# Shaping a nanobody interface with KhpA

## The starting interface

The starting design is a 121-residue nanobody that lays its CDR3 along a strand of KhpA, an RNA-binding protein from Helicobacter. All structures and outcomes described here are computed, and none is a laboratory measurement.

Target sequence: MVEKFLETYVKKIVAFPEQVSIQSKQEDGVRLLDVFVALDDMGRVIGKDGRMIVSLKTFVSGCKAKDGMTYKITVHPCQP

Starting binder: QVQLVESGGGLVQAGGSLRLSCAASGRISGILAMGWFRQAPGKEREFVAVVDWSGGSADYAHSVKGRFTISRDNAKNTVYLQMNSLKPEDTAVYYCAVVVAESITTFYIYWGQGTQVTVSS

Modelled complex:
Amino acid sequence: MVEKFLETYVKKIVAFPEQVSIQSKQEDGVRLLDVFVALDDMGRVIGKDGRMIVSLKTFVSGCKAKDGMTYKITVHPCQP
Amino acid sequence: QVQLVESGGGLVQAGGSLRLSCAASGRISGILAMGWFRQAPGKEREFVAVVDWSGGSADYAHSVKGRFTISRDNAKNTVYLQMNSLKPEDTAVYYCAVVVAESITTFYIYWGQGTQVTVSS
Repeated sequence: MVEKFLETYVKKIVAFPEQVSIQSKQEDGVRLLDVFVALDDMGRVIGKDGRMIVSLKTFVSGCKAKDGMTYKITVHPCQP
Repeated sequence: QVQLVESGGGLVQAGGSLRLSCAASGRISGILAMGWFRQAPGKEREFVAVVDWSGGSADYAHSVKGRFTISRDNAKNTVYLQMNSLKPEDTAVYYCAVVVAESITTFYIYWGQGTQVTVSS
């Protein structure tokens, strides 16, 4: 499962892994992945030191992606 | 929308060379990386090579290191894969992929349709 792989990867690079969750849905041929992390972890996930969680190598290693599906990935802070 | 068009595949004898090209077109807000993956019959899609778009640093699967070279042309939004010393086990459909930033928090992954590479013994 792409969601499960991405969740596992993000949990390894953040300070608050218990606050990581991923929601997925598919709309109009696009797989939408919403990644939720603690506010303090936002810069780690998207900054240069975190090297974008969707680096091509990491994403495809964890997903057995079927033919040509477009992925849209959005990172959100968890809200209290 | 972003479209990827691969070219350069074909039939080649073992020990030969091929050069793949992949051009990204459409609404491109910012490319972060482009790369190549391959899928042999009955196998899962596997990573081959990736190049970071801004700095040009590359990484390779162990099985192709030393034989394949990835490169990019930022002006043409195009990535290349030079494949030398080809082996029958390199036979696969080769897919181009791109990571495009829409914003600091939102990005897309697009895939090409694939190009067949067949290496005969």

Numbering is sequential along each chain and follows no antibody scheme. Binder T105, F107 and I109 form backbone hydrogen bonds with target V75, I73 and Y71, respectively, while binder T106 and Y108 rest against target K72. Nearby, binder F37, A97, V99 and W111 cover a helical patch formed by target L56 and V60. Salt bridges join binder D59 to target K57 and binder E44 to target K64.

Each step introduces mutations into the baseline, the best binder so far, and they are carried forward only if the variant improves on it.

## The helical patch and the paired strand

In step 1, G35T and D52I are expected to lower affinity for KhpA sharply. Binder G35 in CDR1 grazes target L56, and binder D52 in CDR2 grazes target R51, but the variant cannot be placed with confidence. Threonine may crowd a space that glycine leaves open, although such slight contacts explain little.

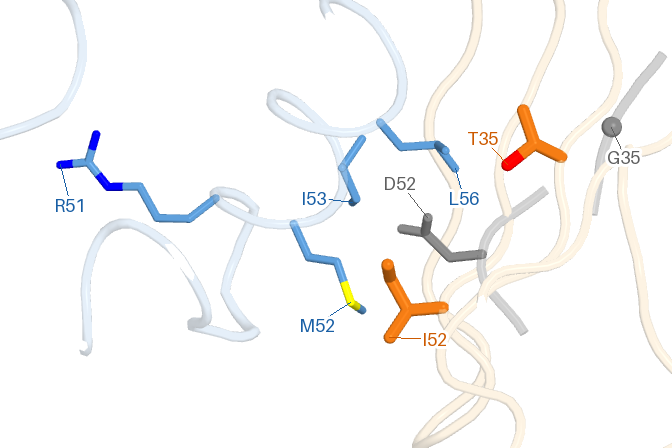
G35T and D52I near target R51 and L56, with old side chains gray, new ones orange and target residues blue. Throughout, dashed lines are the polar contacts of just the one model drawn; the discussion ignores those that don't recur across predictions.

Step 2 combines D52E, V99L and I109L, which are predicted to render the binder more potent. In CDR3, L109 keeps the backbone bond to target Y71 and the contact with target F59, and adds packing against target V60 and Y71. Binder L99 only brushes target L56, where valine packed, and binder E52 has no stable partner. A better hydrophobic fit at 109 is plausible but not isolated. All three mutations enter the baseline.

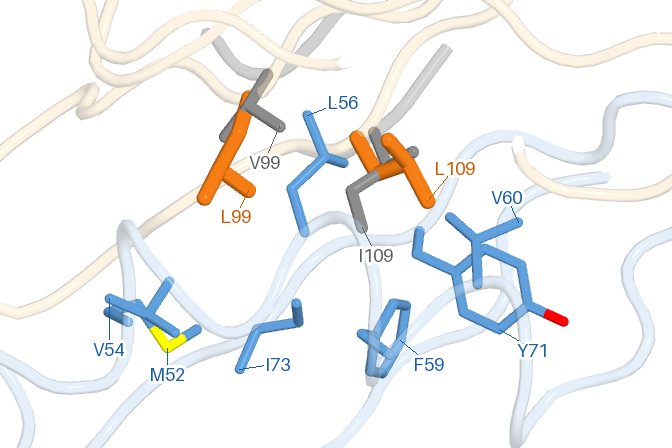
I109L and V99L beside target L56, F59, V60 and Y71.

In step 3, T106Q, F107A and Y108Q likely make a far looser binder than the baseline. The original residues pack against target K72 and M52, with binder F107 also bonded to the backbone of target I73. No reliable binding mode remains, perhaps because alanine removes a large nonpolar surface from the middle of the paired strand.

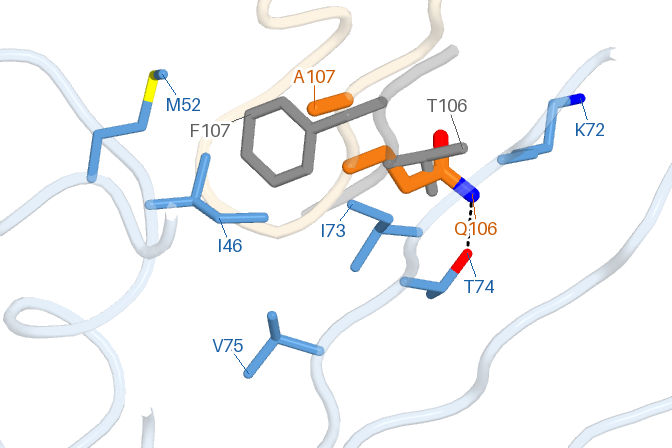
F107A and T106Q with target M52, K72 and I73.

Step 4 brings A33D, L99P and Y108L, which in the prediction appear to compromise binding severely. Binder A33 and L99 previously met target L56, and binder Y108 met target K72; the variant's placement is uncertain. Proline is a reasonable suspect, since it restricts the backbone and removes an amide hydrogen near the base of CDR3.

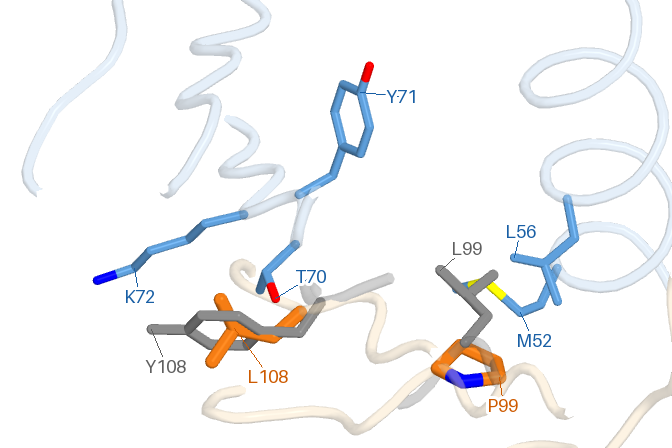
Y108L and L99P with target L56, Y71 and K72.

In step 5, V50L, F107W and Y108L are expected to leave affinity about intact. Binder W107 retains the contact with target M52 and the backbone bond to target I73, against which it now also packs. Binder L108 still lies on target K72, which gains a salt bridge to binder E102, while binder residue 50 shifts from target L56 to K57. These hydrophobic exchanges seem tolerated together, but are not kept.

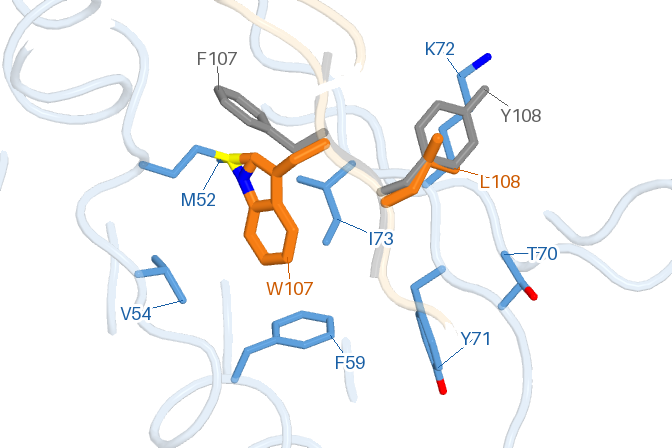
F107W and Y108L against target M52, K72 and I73.

Step 6 introduces E52S, T105I and F107Y, predicted to render the binder much less potent. The backbone bonds at 105 and 107 survive, and binder I105 adds packing against target T74 and V75, but binder Y107 loses phenylalanine's contact with target M52. Binder residue 52 remains unengaged. The tyrosine hydroxyl may suit these largely nonpolar surroundings poorly, though either accompanying mutation could contribute.

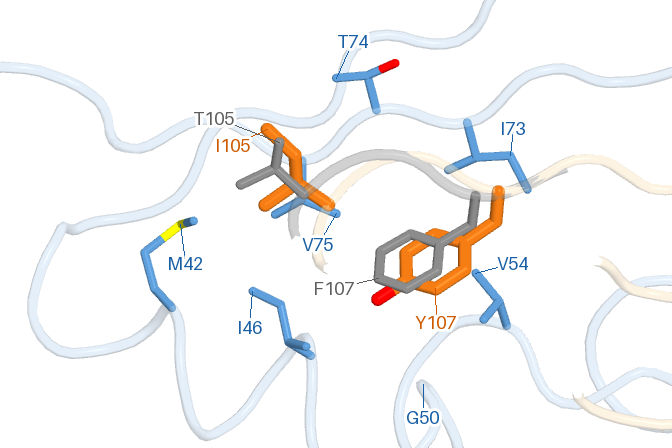
F107Y and T105I along target I73, T74 and V75.

In step 7, T105S and T106S likely make the nanobody a much looser binder. Binder S105 keeps its backbone bond to target V75 and packs against target I46 and V75, while binder residue 106 moves from target K72 to T74. Contacts also appear elsewhere, including the bridge from binder E102 to target K72, so the contacts do not explain the decline. Threonine's branched side chain favors an extended backbone, and serine may support the strand less well.

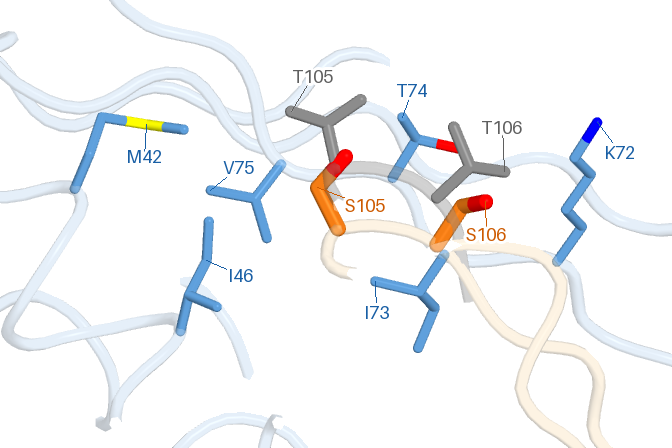
T105S and T106S near target I46, K72, T74 and V75.

Step 8 applies G35E, F107D and Y108N, which appear, as modelled, to undermine binding greatly. No convincing complex emerges to preserve the old contacts with target L56, M52 and K72. In the baseline arrangement, the new carboxylates would sit beside leucine and methionine, where shedding water without a compensating charge is probably costly.

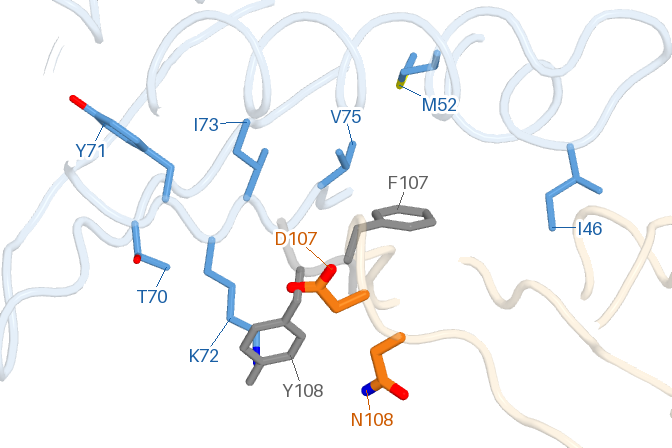
F107D and Y108N with target M52, K72 and I73.

In step 9, L99V, T106D and F107M are expected to reduce affinity substantially. Binder T106 and F107 had packed against target K72 and M52, whereas the variant has no dependable orientation. Valine at 99 was compatible with the starting complex, so suspicion falls on the strand: aspartate favors that conformation less than threonine, and methionine lacks a rigid aromatic face.

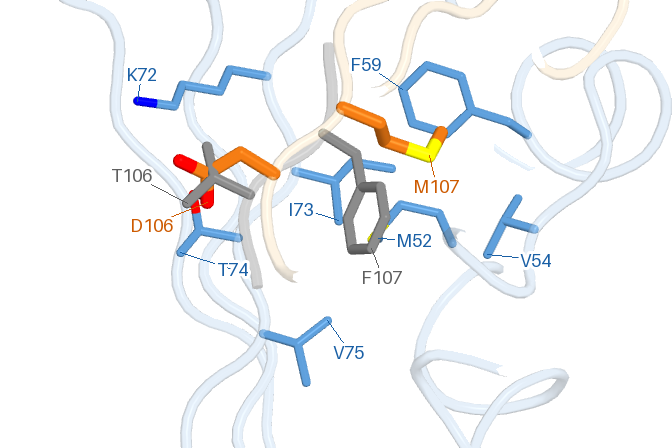
F107M and T106D near target M52, K72 and T74.

Step 10 pairs M34I with Y108E and is predicted to render the binder far less potent. In the baseline, binder M34 skims target L56 and binder Y108 lies against target K72. Glutamate might seem a natural partner for that lysine, yet no trustworthy pose results. Since residue 34 usually points into the nanobody core, disturbed CDR1 packing is as plausible a cause as the new charge.

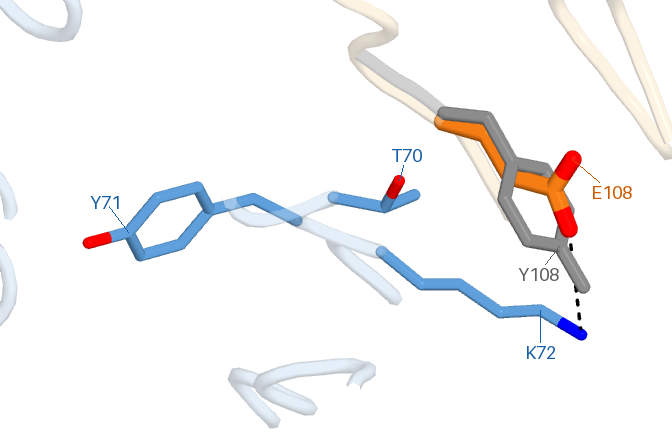
Y108E opposite target T70, Y71 and K72.

In step 11, T106L, F107Q and L109N likely yield a far looser binder. The baseline sets binder T106 against target K72, binder F107 against target M52, and binder L109 against target F59, V60 and Y71. The variant's position is unresolved, consistent with polar amides being poor substitutes for the hydrophobic side chains at 107 and 109.

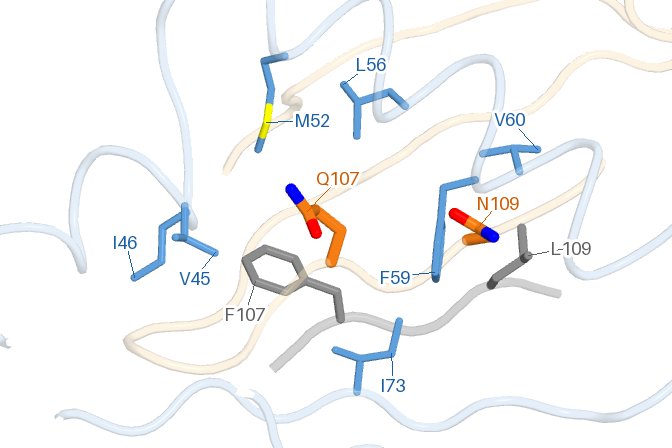
L109N and F107Q among target M52, F59, V60 and I73.

## CDR1 and the neighboring CDR3 contacts

Step 12 makes A33N, S54R and Y108S, which together appear neutral in the prediction. Binder N33 keeps alanine's packing against target L56 and adds a hydrogen bond to its backbone, while binder T106 gains one to target T74. Binder S108 only skirts target Y71 and K72, and binder residue 54 stays unengaged. The new bonds may offset the lost tyrosine packing, and the baseline is unchanged.

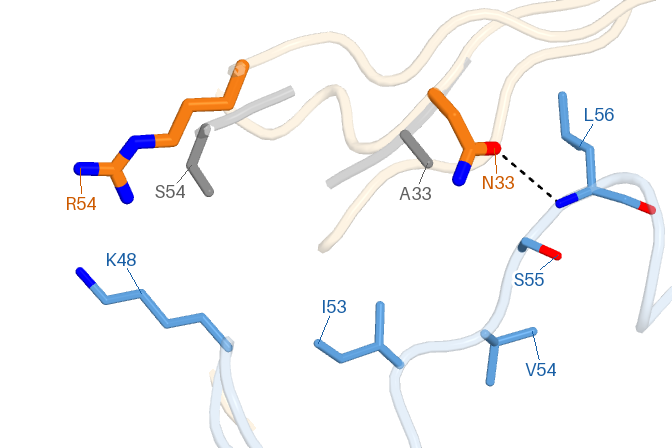
A33N and S54R with target V54, S55 and L56.

In step 13, L32I and L109I are expected to leave affinity essentially unchanged. Binder residue 32 has no lasting target contact in either form. Binder I109 keeps target F59 and the backbone bond but trades packing on target V60 and Y71 for L56 and I73, as binder F107 loses target M52. Either isomer seems to serve at 109, which cautions against crediting step 2 to leucine alone. Neither mutation is retained.

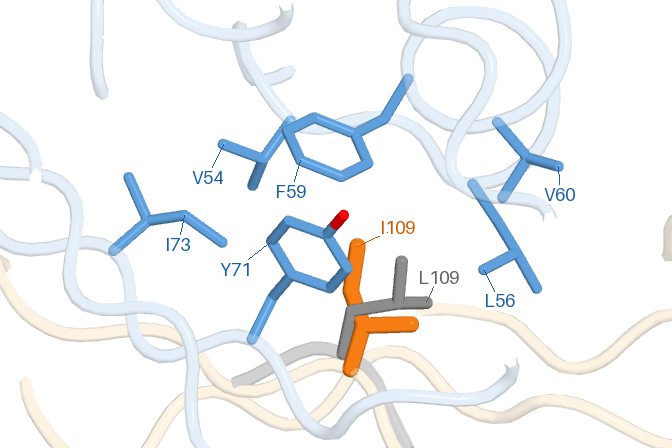
L109I amid target L56, F59, V60, Y71 and I73.

Step 14 introduces S29F and A33E, predicted to render the binder more potent. Where alanine packed only against target L56, binder E33 also reaches target S55 and hydrogen-bonds to the L56 backbone. Binder residue 29 makes no persistent contact before or after. Glutamate's reach and ability to accept a hydrogen bond offer the more direct explanation, although F29 could influence loop shape. Both join the baseline.

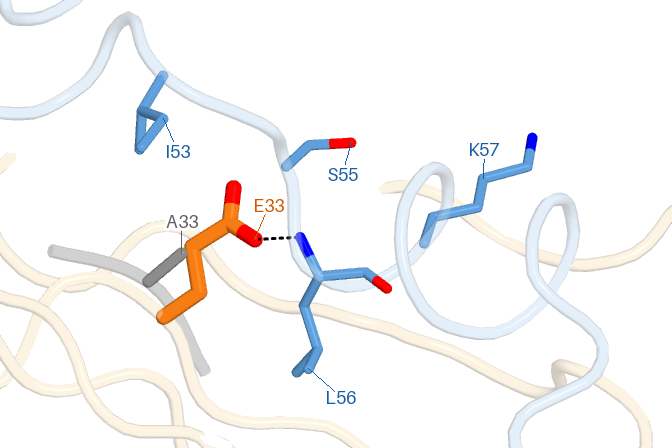
A33E beside target S55, L56 and K57.

In step 15, T105S and T106D likely make a far looser binder than this new baseline. The threonines supplied a backbone bond to target V75 and packing against target K72, and the variant cannot be positioned reliably. As in steps 7 and 9, the loss of strand-favoring threonine may be responsible, and a nearby lysine does not seem enough to rescue aspartate.

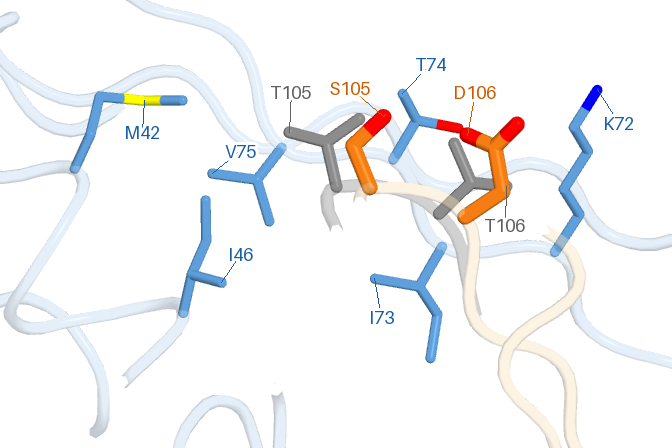
T105S and T106D, with the variant laid onto the earlier design's pose, near target K72, T74 and V75.

Step 16 combines E33L, F107T and Y108I, which appear to weaken modelled binding severely. Binder L33 gives up the packing and hydrogen bond around target S55 and L56 and merely brushes target K57. Binder T107 keeps its backbone bond but shifts from target G50 to M52, and binder I108 stays on target K72. Binder F47, A97 and W111 lose contacts with the target helix, suggesting that this whole face sits less closely.

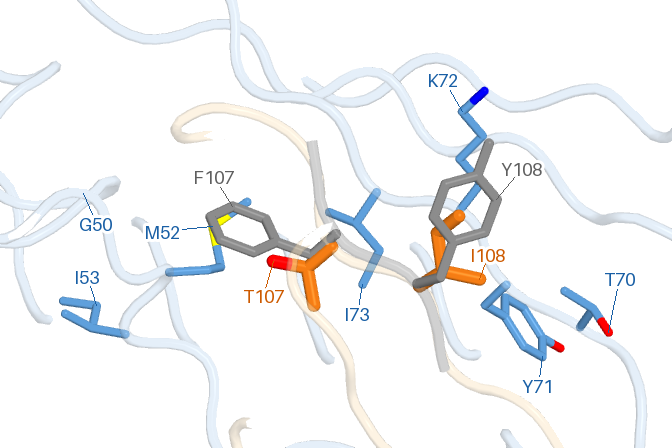
F107T and Y108I with target G50, M52, K72 and I73.

## CDR3 around target T70 to K72

In step 17, I28T, A58T and Y108L are expected to raise affinity. Binder residues 28 and 58 hold no steady contact in either form, and binder L108 takes over tyrosine's packing against target K72. Binder E102 gains a salt bridge to that lysine, and binder L99 now meets target S55. Leucine may leave more room for the bridge, but both occurred in step 5 without net benefit, so the threonines may matter indirectly. All three mutations are carried forward.

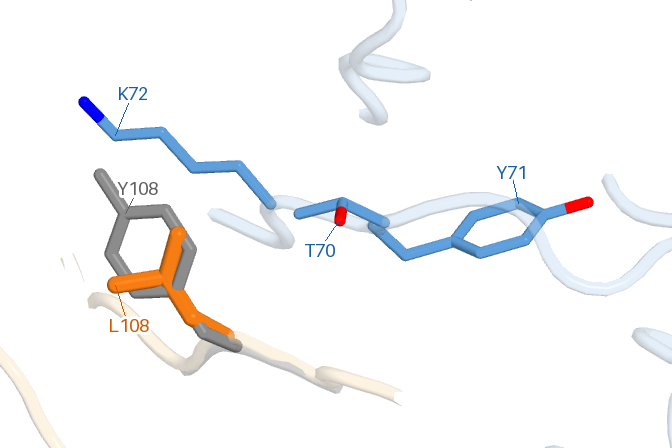
Y108L against target T70, Y71 and K72.

Step 18 applies V50I, L108M and L109G, predicted to render the binder much less potent. Binder I50 and M108 preserve the contacts with target L56 and K72. Binder G109 keeps its backbone bond but loses leucine's packing against target F59 and Y71, and the salt bridge from binder E102 disappears. New contacts with target K66 and R51 do not compensate. Glycine probably leaves a hydrophobic gap and a more flexible strand.

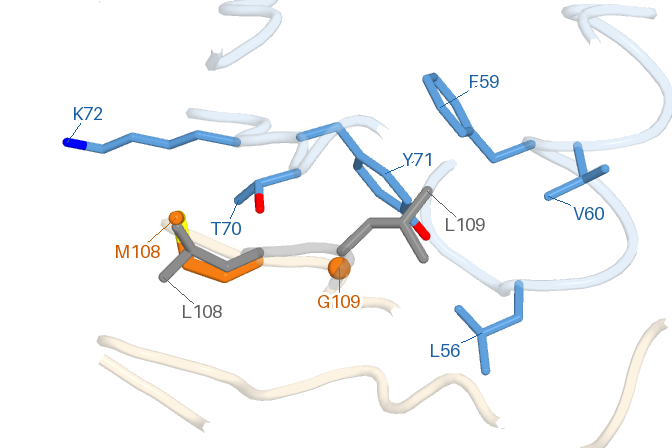
L109G and L108M near target F59, Y71 and K72.

In step 19, E102D and Y110L likely make a looser binder than the baseline. Binder D102 scarcely reaches target K72, with which glutamate formed a salt bridge, while binder L110 packs against target T70 as tyrosine did. The shorter acid is the more evident explanation, though losing the aromatic ring may also cost something.

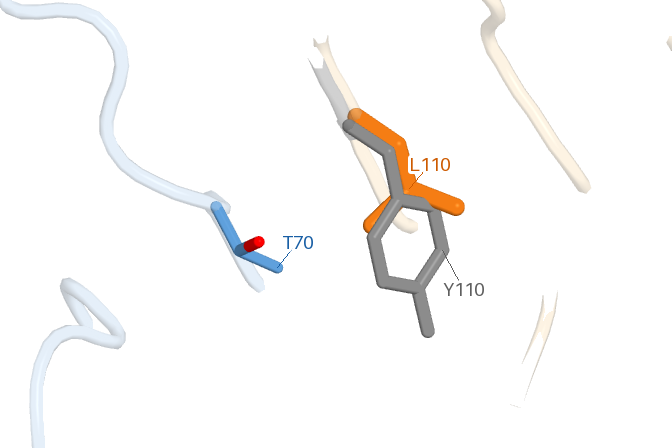
Y110L beside target T70.

## The assembled interface

The best design is the baseline from step 17, carrying I28T, S29F, A33E, D52E, A58T, V99L, Y108L and I109L. It is predicted to bind far better than the starting nanobody, and its interface is modelled with confidence.

Final binder: QVQLVESGGGLVQAGGSLRLSCAASGRTFGILEMGWFRQAPGKEREFVAVVEWSGGSTDYAHSVKGRFTISRDNAKNTVYLQMNSLKPEDTAVYYCAVLVAESITTFLLYWGQGTQVTVSS

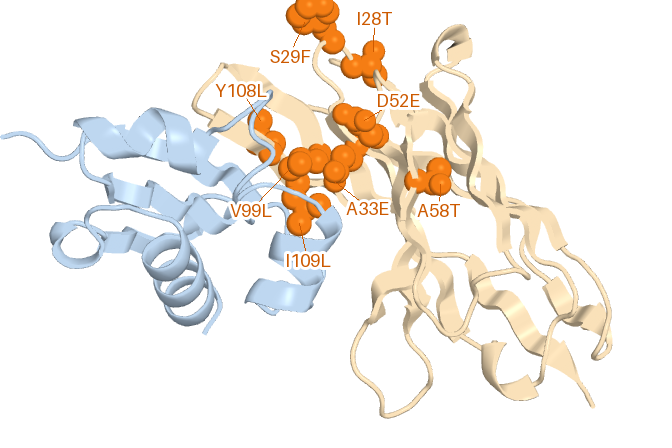
The whole final complex, with the target pale blue, the binder pale orange and side chains that differ from the start as orange spheres.

The predictions favor a CDR3 whose positions 105, 107 and 109 pair with the backbone of target V75, I73 and Y71. That pairing also persists in much poorer variants, so the side chains appear to matter: threonines at binder 105 and 106, phenylalanine or possibly tryptophan at 107, and leucine or isoleucine at 109, against target F59. Binder position 108 is more permissive, with leucine packing against target K72 while glutamate at binder 102 supplies the countercharge.

At the helix, the favored binder covers target L56 and V60 with nonpolar residues, including F37, V50, A97, L99 and W111. Acidic side chains border this patch: binder E33 bonds to the backbone of target L56 and bridges to target R51, while binder D59 and E44 pair with target K57 and K66.

Because the mutations came in groups, individual assignments remain inferences. Within that limit, the predictions argue against replacing the binder's strand threonines, placing small or polar residues at 107 or 109, enlarging G35, introducing proline at 99, or shortening the acid at 102.